Mutations at the interface of a minibinder with a bacterial HEPN domain-containing protein

A tyrosine on one of the target's helices was the most distinctive residue of the site, surrounded by side chains from two helices and a loop of the starting minibinder. The target was a bacterial HEPN domain-containing protein, and the binder was 63 residues long. All structures and binding effects described here, however plausible, were computed rather than measured.

Target sequence: MQKIAPSERSLQRAKVMWEQSNDDLRTARDLQTCNPELSCLHSVQAAINALSSLLEAQGFFQLPTYSAVELLDLFVKQNGNELESTRSACYILDSSLERDVFGNTQQKNIRFTPPYAKTCQEATRQIHEAVRRYLKTNRDLFFNP

Starting binder: MSPERRAEQKAYYAGLPEQREAAIARIIALLDDEDDDDIAAFKEDLKGMDLLELDFIESVLSQ

The two are predicted to dock like this:
Amino acid sequence: MQKIAPSERSLQRAKVMWEQSNDDLRTARDLQTCNPELSCLHSVQAAINALSSLLEAQGFFQLPTYSAVELLDLFVKQNGNELESTRSACYILDSSLERDVFGNTQQKNIRFTPPYAKTCQEATRQIHEAVRRYLKTNRDLFFNP
Amino acid sequence: MSPERRAEQKAYYAGLPEQREAAIARIIALLDDEDDDDIAAFKEDLKGMDLLELDFIESVLSQ
């Protein structure tokens, strides 16, 4: 993973990611009961986009796209522990992405049920709210003086 | 994430088998108006989870 100084394009990408996170969170909520699998996928995407938006705004690129915990780790390493309270939510979402370790001869699928989708959506809501609060408190991350 | 770090997290959060079984029972008790097929499928998924996952799920579903 690489860090560069923020650019106008990097800040614009961060803003787009944040807006995409908002859309995915809404979609996850709307799908929770009728399509729990797709709801979980949108929940994961919303959380990844929210955490990624903070790091993009600070000049990081080539971010890990499949681990909310790794994104949180990078954020905590660079910025301190303001988002540490979201670690269990990040952990839950990473667990939803796990594959069966036995490979092609035996597949373990997490069955995406409505209660599980509700859990994923709430995990993402917690992450999204924490990121939203951080963005409001730290507006300088999105301005070039 | 590296497989080694993932294994460390799972070991750290595993808890005791009896704690996990008790958490599963409490979670299932919270699902009083869910479809029976969804409850059975969810219970099977819960059996593979560590205690951090189970506690988080219980917290969400008990709100």
């Amino acid at each position: 993973m690489q860090k560069i100084a923020p650019s106008e394009r990097s800040l614009q990408r961060a803003k787009v990611m944040w807006e995409q996170s908002n859309d995915d969170l809404r979609t996850a909520r709307d799908l929770q009961t009728c399509n729990p699998e797709l709801s979980c996928l949108h929940s994961v995407q919303a959380a990844i986009n929210a955490l990624s938006s903070l790091l993009e705004a600070q000049g990081f690129f080539q971010l890990p796209t499949y681990s909310a915990v790794e994104l949180l780790d990078l954020f905590v390493k660079q910025n301190g522990n303001e988002l540490e309270s979201t670690r269990s939510a990040c952990y839950i979402l990473d667990s939803s992405l796990e594959r069966d370790v036995f490979g092609n001869t035996q597949q373990k699928n997490i069955r995406f049920t409505p209660p599980y989708a509700k859990t994923c959506q709430e995990a993402t809501r917690q992450i999204h709210e924490a990121v939203r609060r951080y963005l409001k408190t730290n507006r300088d991350l999105f301005f070039n003086p | 994430m590296s497989p080694e770090r993932r294994a460390e997290q799972k070991a750290y959060y595993a808890g005791l088998p009896e704690q996990r079984e008790a958490a599963i029972a409490r979670i299932i008790a919270l699902l009083d108006d869910e479809d029976d097929d969804d409850i059975a499928a969810f219970k099977e998924d819960l059996k593979g989870m560590d205690l951090l996952e189970l506690d988080f799920i219980e917290s969400v579903l008990s709100q």

Near this tyrosine, Tyr91, the target presented Ile92, Ser95 and Glu98. The site continued through a loop bearing Ile110 and Arg111 to a helix running from Pro114 past Glu122. Each variant was made from and compared with the best binder so far, termed the template. All mutations were in the binder.

The first variant combined Gln9Ile in helix 1 with Val60Leu in helix 4. Gln9 had rested on target Tyr91, and Val60 on target Lys118, Thr119 and Glu122. For this variant, the predicted strength of binding shrank. Ile9 found no steady partner, Leu60 met target Glu122 and Ala123, and the binder shifted, its Met1 leaving target Val69 and Glu70. Either mutation could have been responsible, and neither was kept.

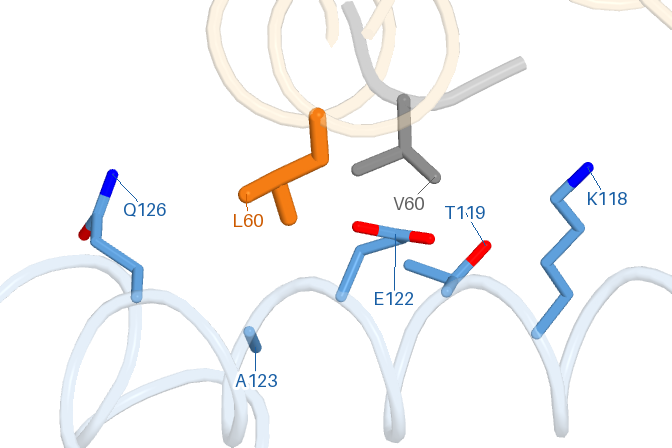
Val60Leu is shown near target Lys118, Thr119, Glu122 and Ala123, with the old side chain gray, the new one orange and target residues blue. Throughout, dashed lines are the polar contacts of just the one model drawn; some don't hold up in repeat predictions, and the text doesn't count them.

Gln9Leu and Lys10Arg altered the glutamine on target Tyr91 and a lysine that formed a salt bridge with target Glu98. Following these mutations, modelled binding was enhanced, and the variant became the template. Leu9 lay against Tyr91 and Arg10 retained the bridge. Leucine may have offered the ring a better nonpolar surface, or arginine a better reach to the carboxylate.

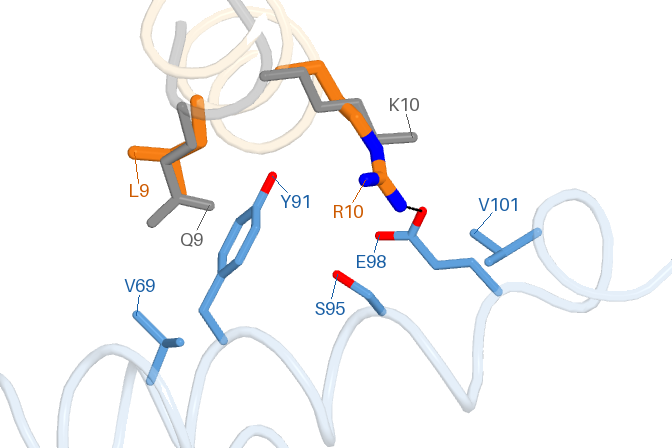
Gln9Leu and Lys10Arg are shown with target Tyr91, Ser95 and Glu98.

Glu53Tyr replaced a helix 4 glutamate that touched target Tyr91 and Ile92 and hydrogen-bonded to Ser95. The predicted outcome was a large loss of affinity. The binder could no longer be placed reliably, perhaps because a bulky ring could not reproduce the carboxylate's fit beside Ser95.

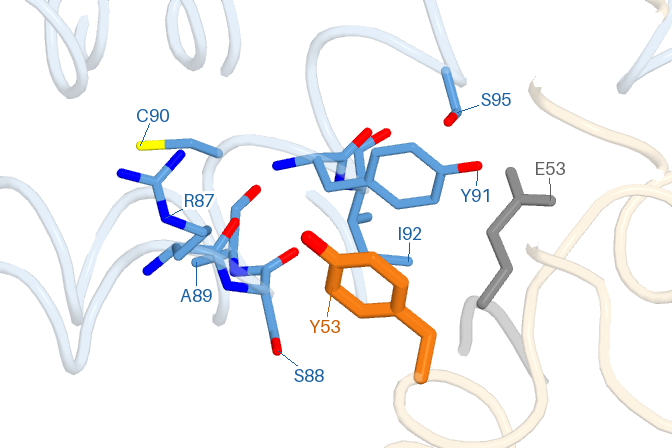
Glu53Tyr is overlaid on the template's pose near target Tyr91, Ile92 and Ser95.

Asp45Leu, in helix 3, was paired with Val60Arg. Asp45 had only grazed target Arg111, while Val60 contacted target Thr119 and Glu122. With both in place, the binder roughly matched the template in predicted affinity and was not adopted. Leu45 reached target Ile110, Phe112 and Tyr116, whereas Arg60 touched only Glu122. The mutations may each have been neutral or may have offset one another.

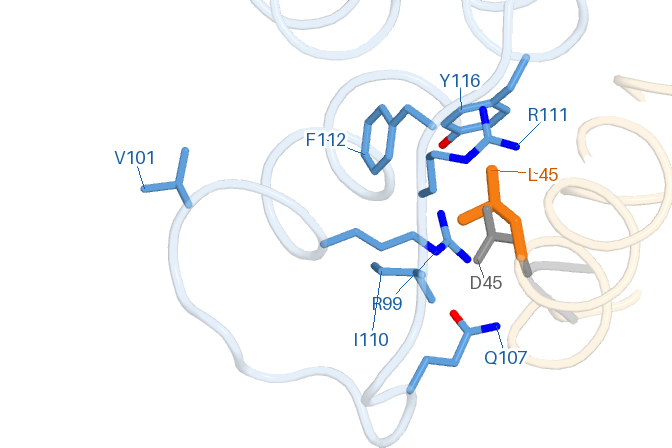
Asp45Leu is shown with target Ile110, Arg111, Phe112 and Tyr116.

Arg10Glu reversed the charge of the binder residue paired with target Glu98. The computed strength of binding shrank sharply, and no dependable pose emerged. Because lysine and arginine had both formed the salt bridge, repulsion between carboxylates was a likely cause.

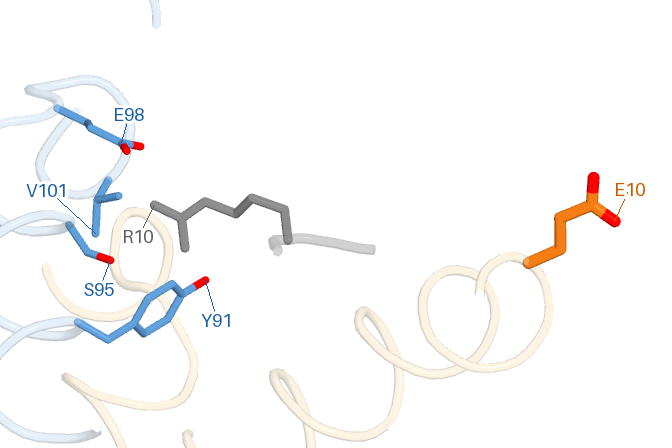
Arg10Glu is overlaid on the template's pose near target Glu98.

Glu44Ser changed a helix 3 residue without a steady target partner, and Leu52Pro a helix 4 residue lying against target Ser88 and Tyr91. Following these mutations, predicted binding was greatly reduced, and the binder's position became uncertain. Proline, lacking a backbone amide hydrogen, may have disturbed helix 4, although its effect was not isolated.

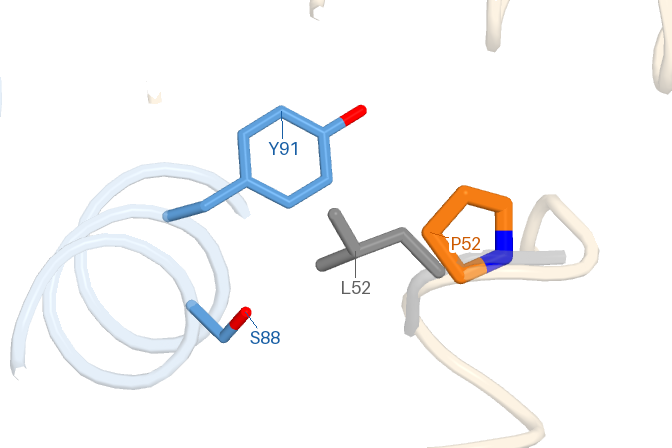
Leu52Pro is shown with target Ser88 and Tyr91.

Asp45Pro replaced the helix 3 aspartate that brushed target Arg111. The prediction was a steep loss of affinity. The binder took a different pose, with Pro45 against target Arg139 and Asp140, outside the original site. Distortion of the helix could have contributed.

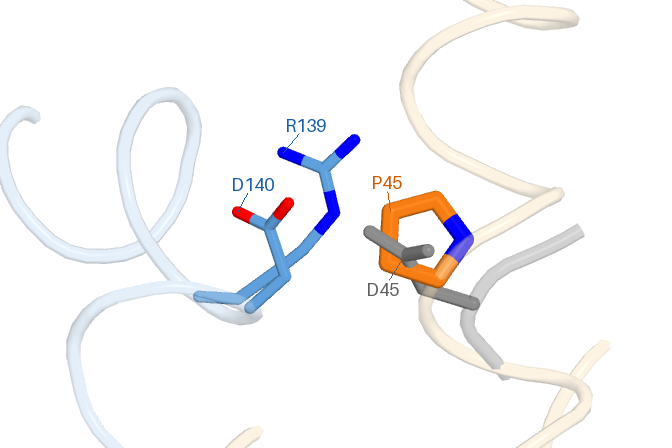
Asp45Pro is shown near target Arg139 and Asp140, with the template overlaid on the variant's pose.

Asp45Gly removed the same side chain, with its marginal contact to target Arg111, altogether. With glycine in place, the binder was predicted to underperform the template by a wide margin. It had no well-defined pose, possibly reflecting the missing side chain or a more flexible helix.

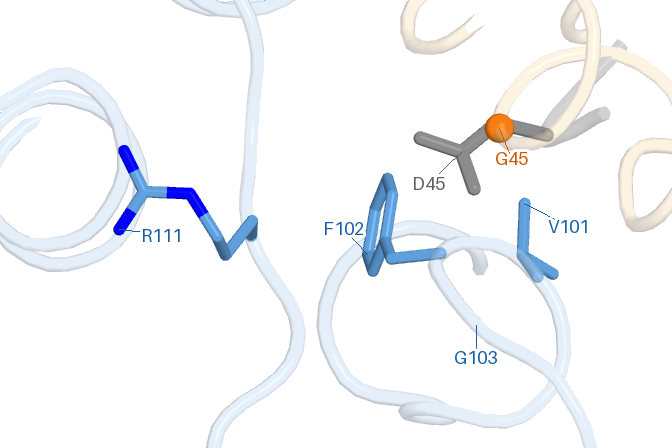
Asp45Gly is overlaid on the template's pose near target Val101, Phe102 and Arg111.

Leu31Trp enlarged a loop residue resting on target Pro115, while Glu53Asn shortened and neutralized the residue contacting target Tyr91, Ile92 and Ser95. For this variant, the expected strength of binding fell greatly, and no reliable complex was obtained. Asparagine may have been too short to reach Ser95, but crowding by tryptophan could not be excluded.

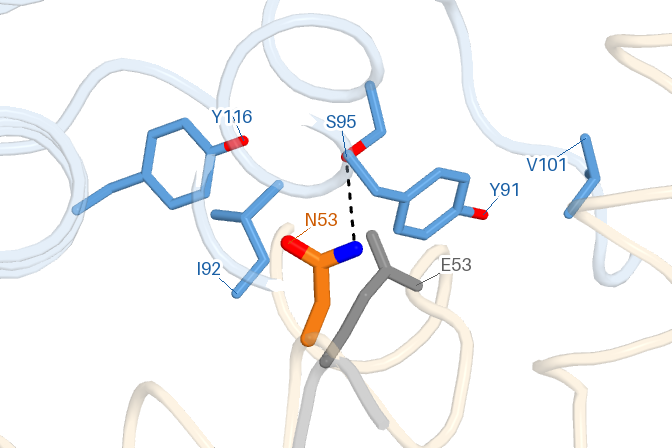
Glu53Asn is shown with target Tyr91, Ile92 and Ser95.

Asp45Ala left a methyl group where aspartate had skimmed target Arg111. Following this mutation, modelled binding was severely reduced, with no settled placement. Alanine favors helices, so backbone disruption alone seemed unlikely to explain the losses at this position. Since leucine had been tolerated alongside Val60Arg, side-chain size may have mattered more than charge, though the aspartate's faint contact did not explain such sensitivity.

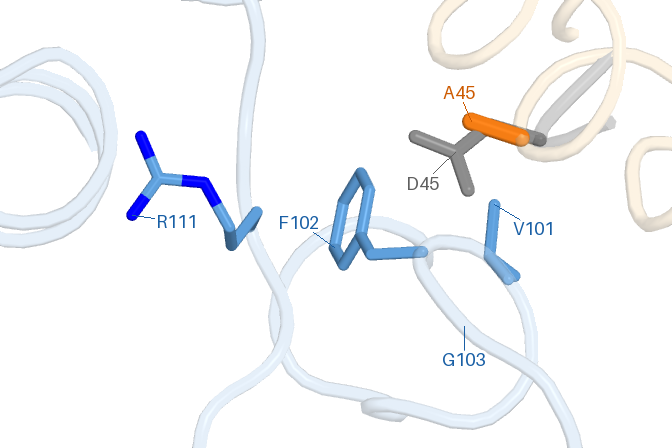
Asp45Ala is overlaid on the template's pose near target Val101, Phe102 and Arg111.

Phe42Tyr was combined with Gln63Lys. Phe42, in helix 3, had sat against target Thr113, Pro115 and Tyr116, while the terminal Gln63 scarcely reached target Glu122. The predicted outcome was a loss of affinity. Tyr42 retained only Tyr116, and Lys63 remained peripheral, suggesting that the added hydroxyl suited this largely nonpolar patch poorly.

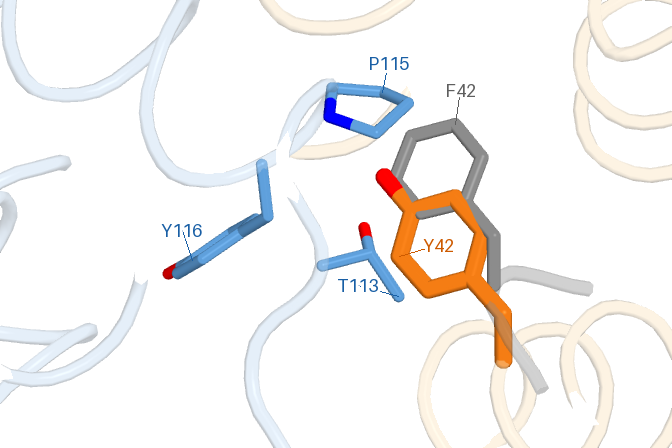
Phe42Tyr is shown with target Thr113, Pro115 and Tyr116.

Asp38Thr altered a helix 3 residue at the fringe of target Thr113 and Pro114, and Glu53His the glutamate bonded to target Ser95. With both in place, the binder fell far below the template in computed affinity and could not be positioned with confidence. Every variant lacking Glu53 had fared similarly, consistent with a need for its carboxylate, although Thr38 may have contributed here.

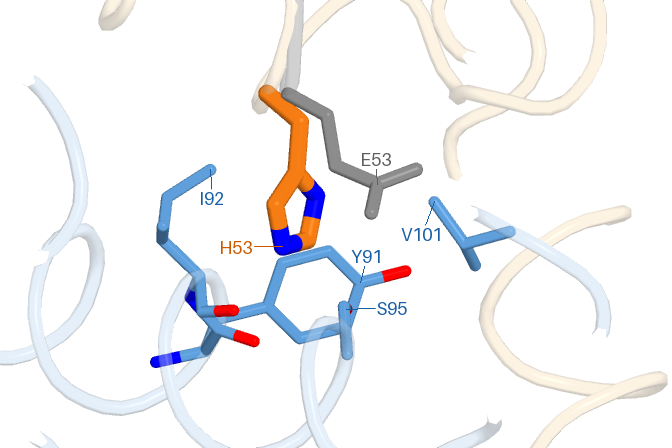
Glu53His is overlaid on the template's pose near target Tyr91, Ile92 and Ser95.

Val60Asp introduced an acid where valine had touched target Thr119 and Glu122. The predicted strength of binding dropped steeply. Asp60 lost Thr119 and lay close to the similarly charged Glu122, making repulsion a probable cause. New contacts from binder Ala14 and Arg20 to target Phe102 evidently did not compensate.

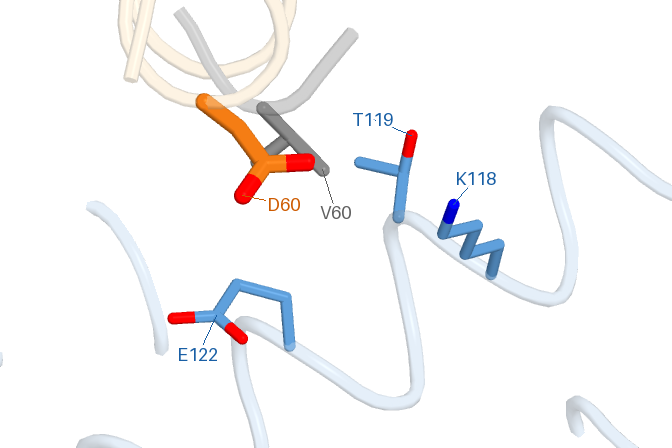
Val60Asp is shown with target Lys118, Thr119 and Glu122.

Gly48Asn changed a helix 3 residue with no lasting target contact, and Asp50Thr a loop residue that touched and hydrogen-bonded to target Tyr91. Following these mutations, computed binding was much reduced, and the pose was unresolved. Loss of that hydrogen bond, or of glycine's backbone freedom at the helix end, could have been the reason.

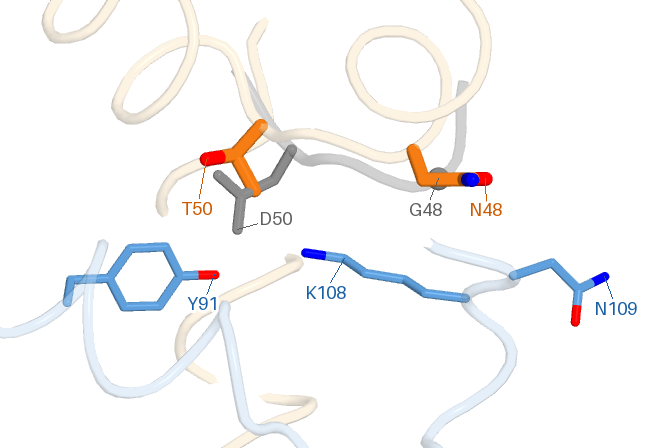
Gly48Asn and Asp50Thr are shown with target Tyr91, Lys108 and Asn109.

Phe42Ala removed the ring lying on target Thr113, Pro115 and Tyr116, again accompanied by Gln63Lys near target Glu122. The modelled outcome was a large loss of affinity, without a trustworthy pose. This variant differed from the earlier Tyr42 variant only at position 42, so its greater loss suggested that the aromatic ring supplied important packing.

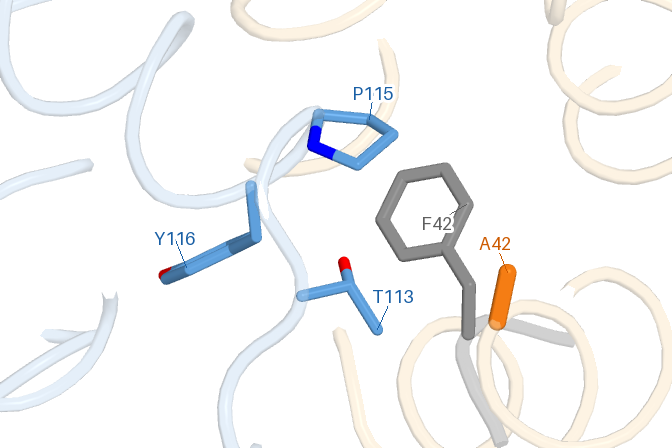
Phe42Ala is overlaid on the template's pose near target Thr113, Pro115 and Tyr116.

Glu34Tyr replaced a loop glutamate that contacted target Pro115. With tyrosine in place, the binder was predicted to outperform the template, and the mutation was carried forward with Leu9 and Arg10. Tyr34 covered both Pro114 and Pro115, probably because aromatic faces stack well on proline rings. Elsewhere, binder Asp38, Ile57 and Leu61 gained contacts with target Pro114, Ile92 and Lys118, respectively, while binder Tyr13 left target Tyr91.

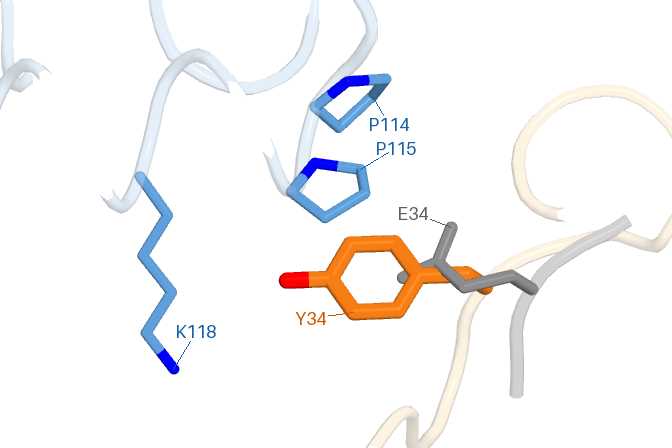
Glu34Tyr is shown with target Pro114, Pro115 and Lys118.

Ala11Glu changed a helix 1 residue lacking a steady target partner, and Leu61His a helix 4 residue resting on target Lys118 and Thr119. For this variant, the predicted strength of binding grew, and both mutations entered the template. His61 lay against target Pro115 and Lys118 and hydrogen-bonded to Thr119 and the Pro115 backbone, whereas Glu11 remained unengaged. These bonds offered a plausible explanation, but histidine was not tested alone.

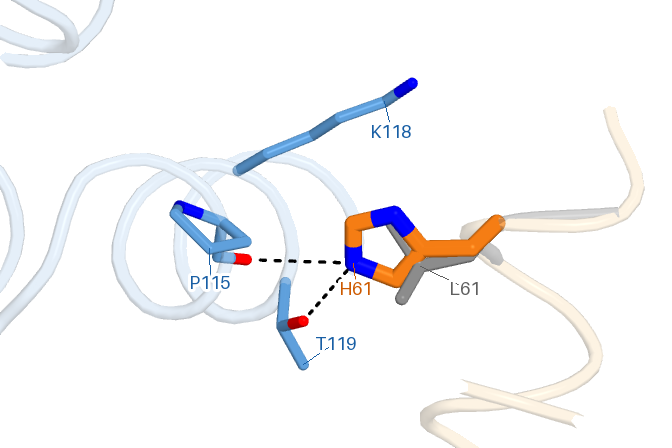
Leu61His is shown with target Pro115, Lys118 and Thr119.

Arg5Leu was paired with Tyr34Gln. Arg5, in helix 1, had formed a salt bridge with target Asp73 while lying near the positively charged Arg87, and Tyr34 had covered target Pro114 and Pro115. Following these mutations, predicted binding was strongly reduced. Leu5 made no steady contact, Gln34 kept only Pro115, and binder Arg6 lost its salt bridge to target Glu98. Lost charge pairing and lost ring packing may both have contributed.

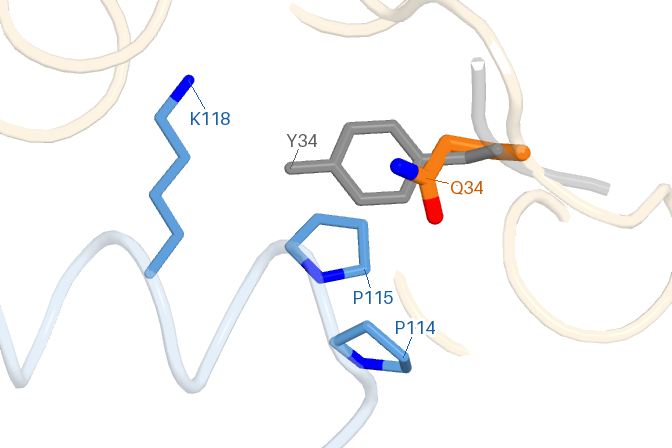
Tyr34Gln is shown with target Pro114, Pro115 and Lys118.

The best design overall carried Gln9Leu, Lys10Arg, Ala11Glu, Glu34Tyr and Leu61His. It was predicted to bind far better than the starting binder, and its interface was modelled with confidence.

Final binder: MSPERRAELREYYAGLPEQREAAIARIIALLDDYDDDDIAAFKEDLKGMDLLELDFIESVHSQ

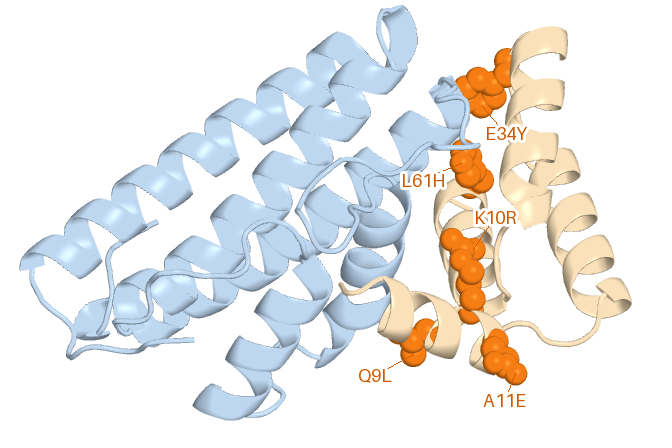
The whole final complex is shown with the target pale blue, the binder pale orange and side chains differing from the start as orange spheres.

Taken together, the predictions favored a binder that enclosed target Tyr91 with nonpolar side chains, Leu9 and Leu52, and with acids, Asp50 bonding to the tyrosine and Glu53 to target Ser95. They also favored basic residues on helix 1, with Arg5 facing target Asp73 and Arg6 facing target Glu98. Position 10 preferred a base to an acid, although its salt bridge was not evident in the final model. Binder Phe56 spanned target Ile92, Thr119 and Ala123 but was never varied.

Around target Pro114, Pro115 and Tyr116, the predictions favored aromatic binder residues, tyrosine at 34 and phenylalanine at 42. Nearby, they favored valine at 60 and a hydrogen-bonding histidine at 61, the latter tested only with Glu11. They most clearly disfavored an acid at binder position 10 or 60, tyrosine at 53, loss of the ring at 42, and glycine, alanine or proline at 45. On the weaker evidence of paired mutations, they also argued against proline at 52, other replacements of Glu53, and removal of Arg5 or Asp50.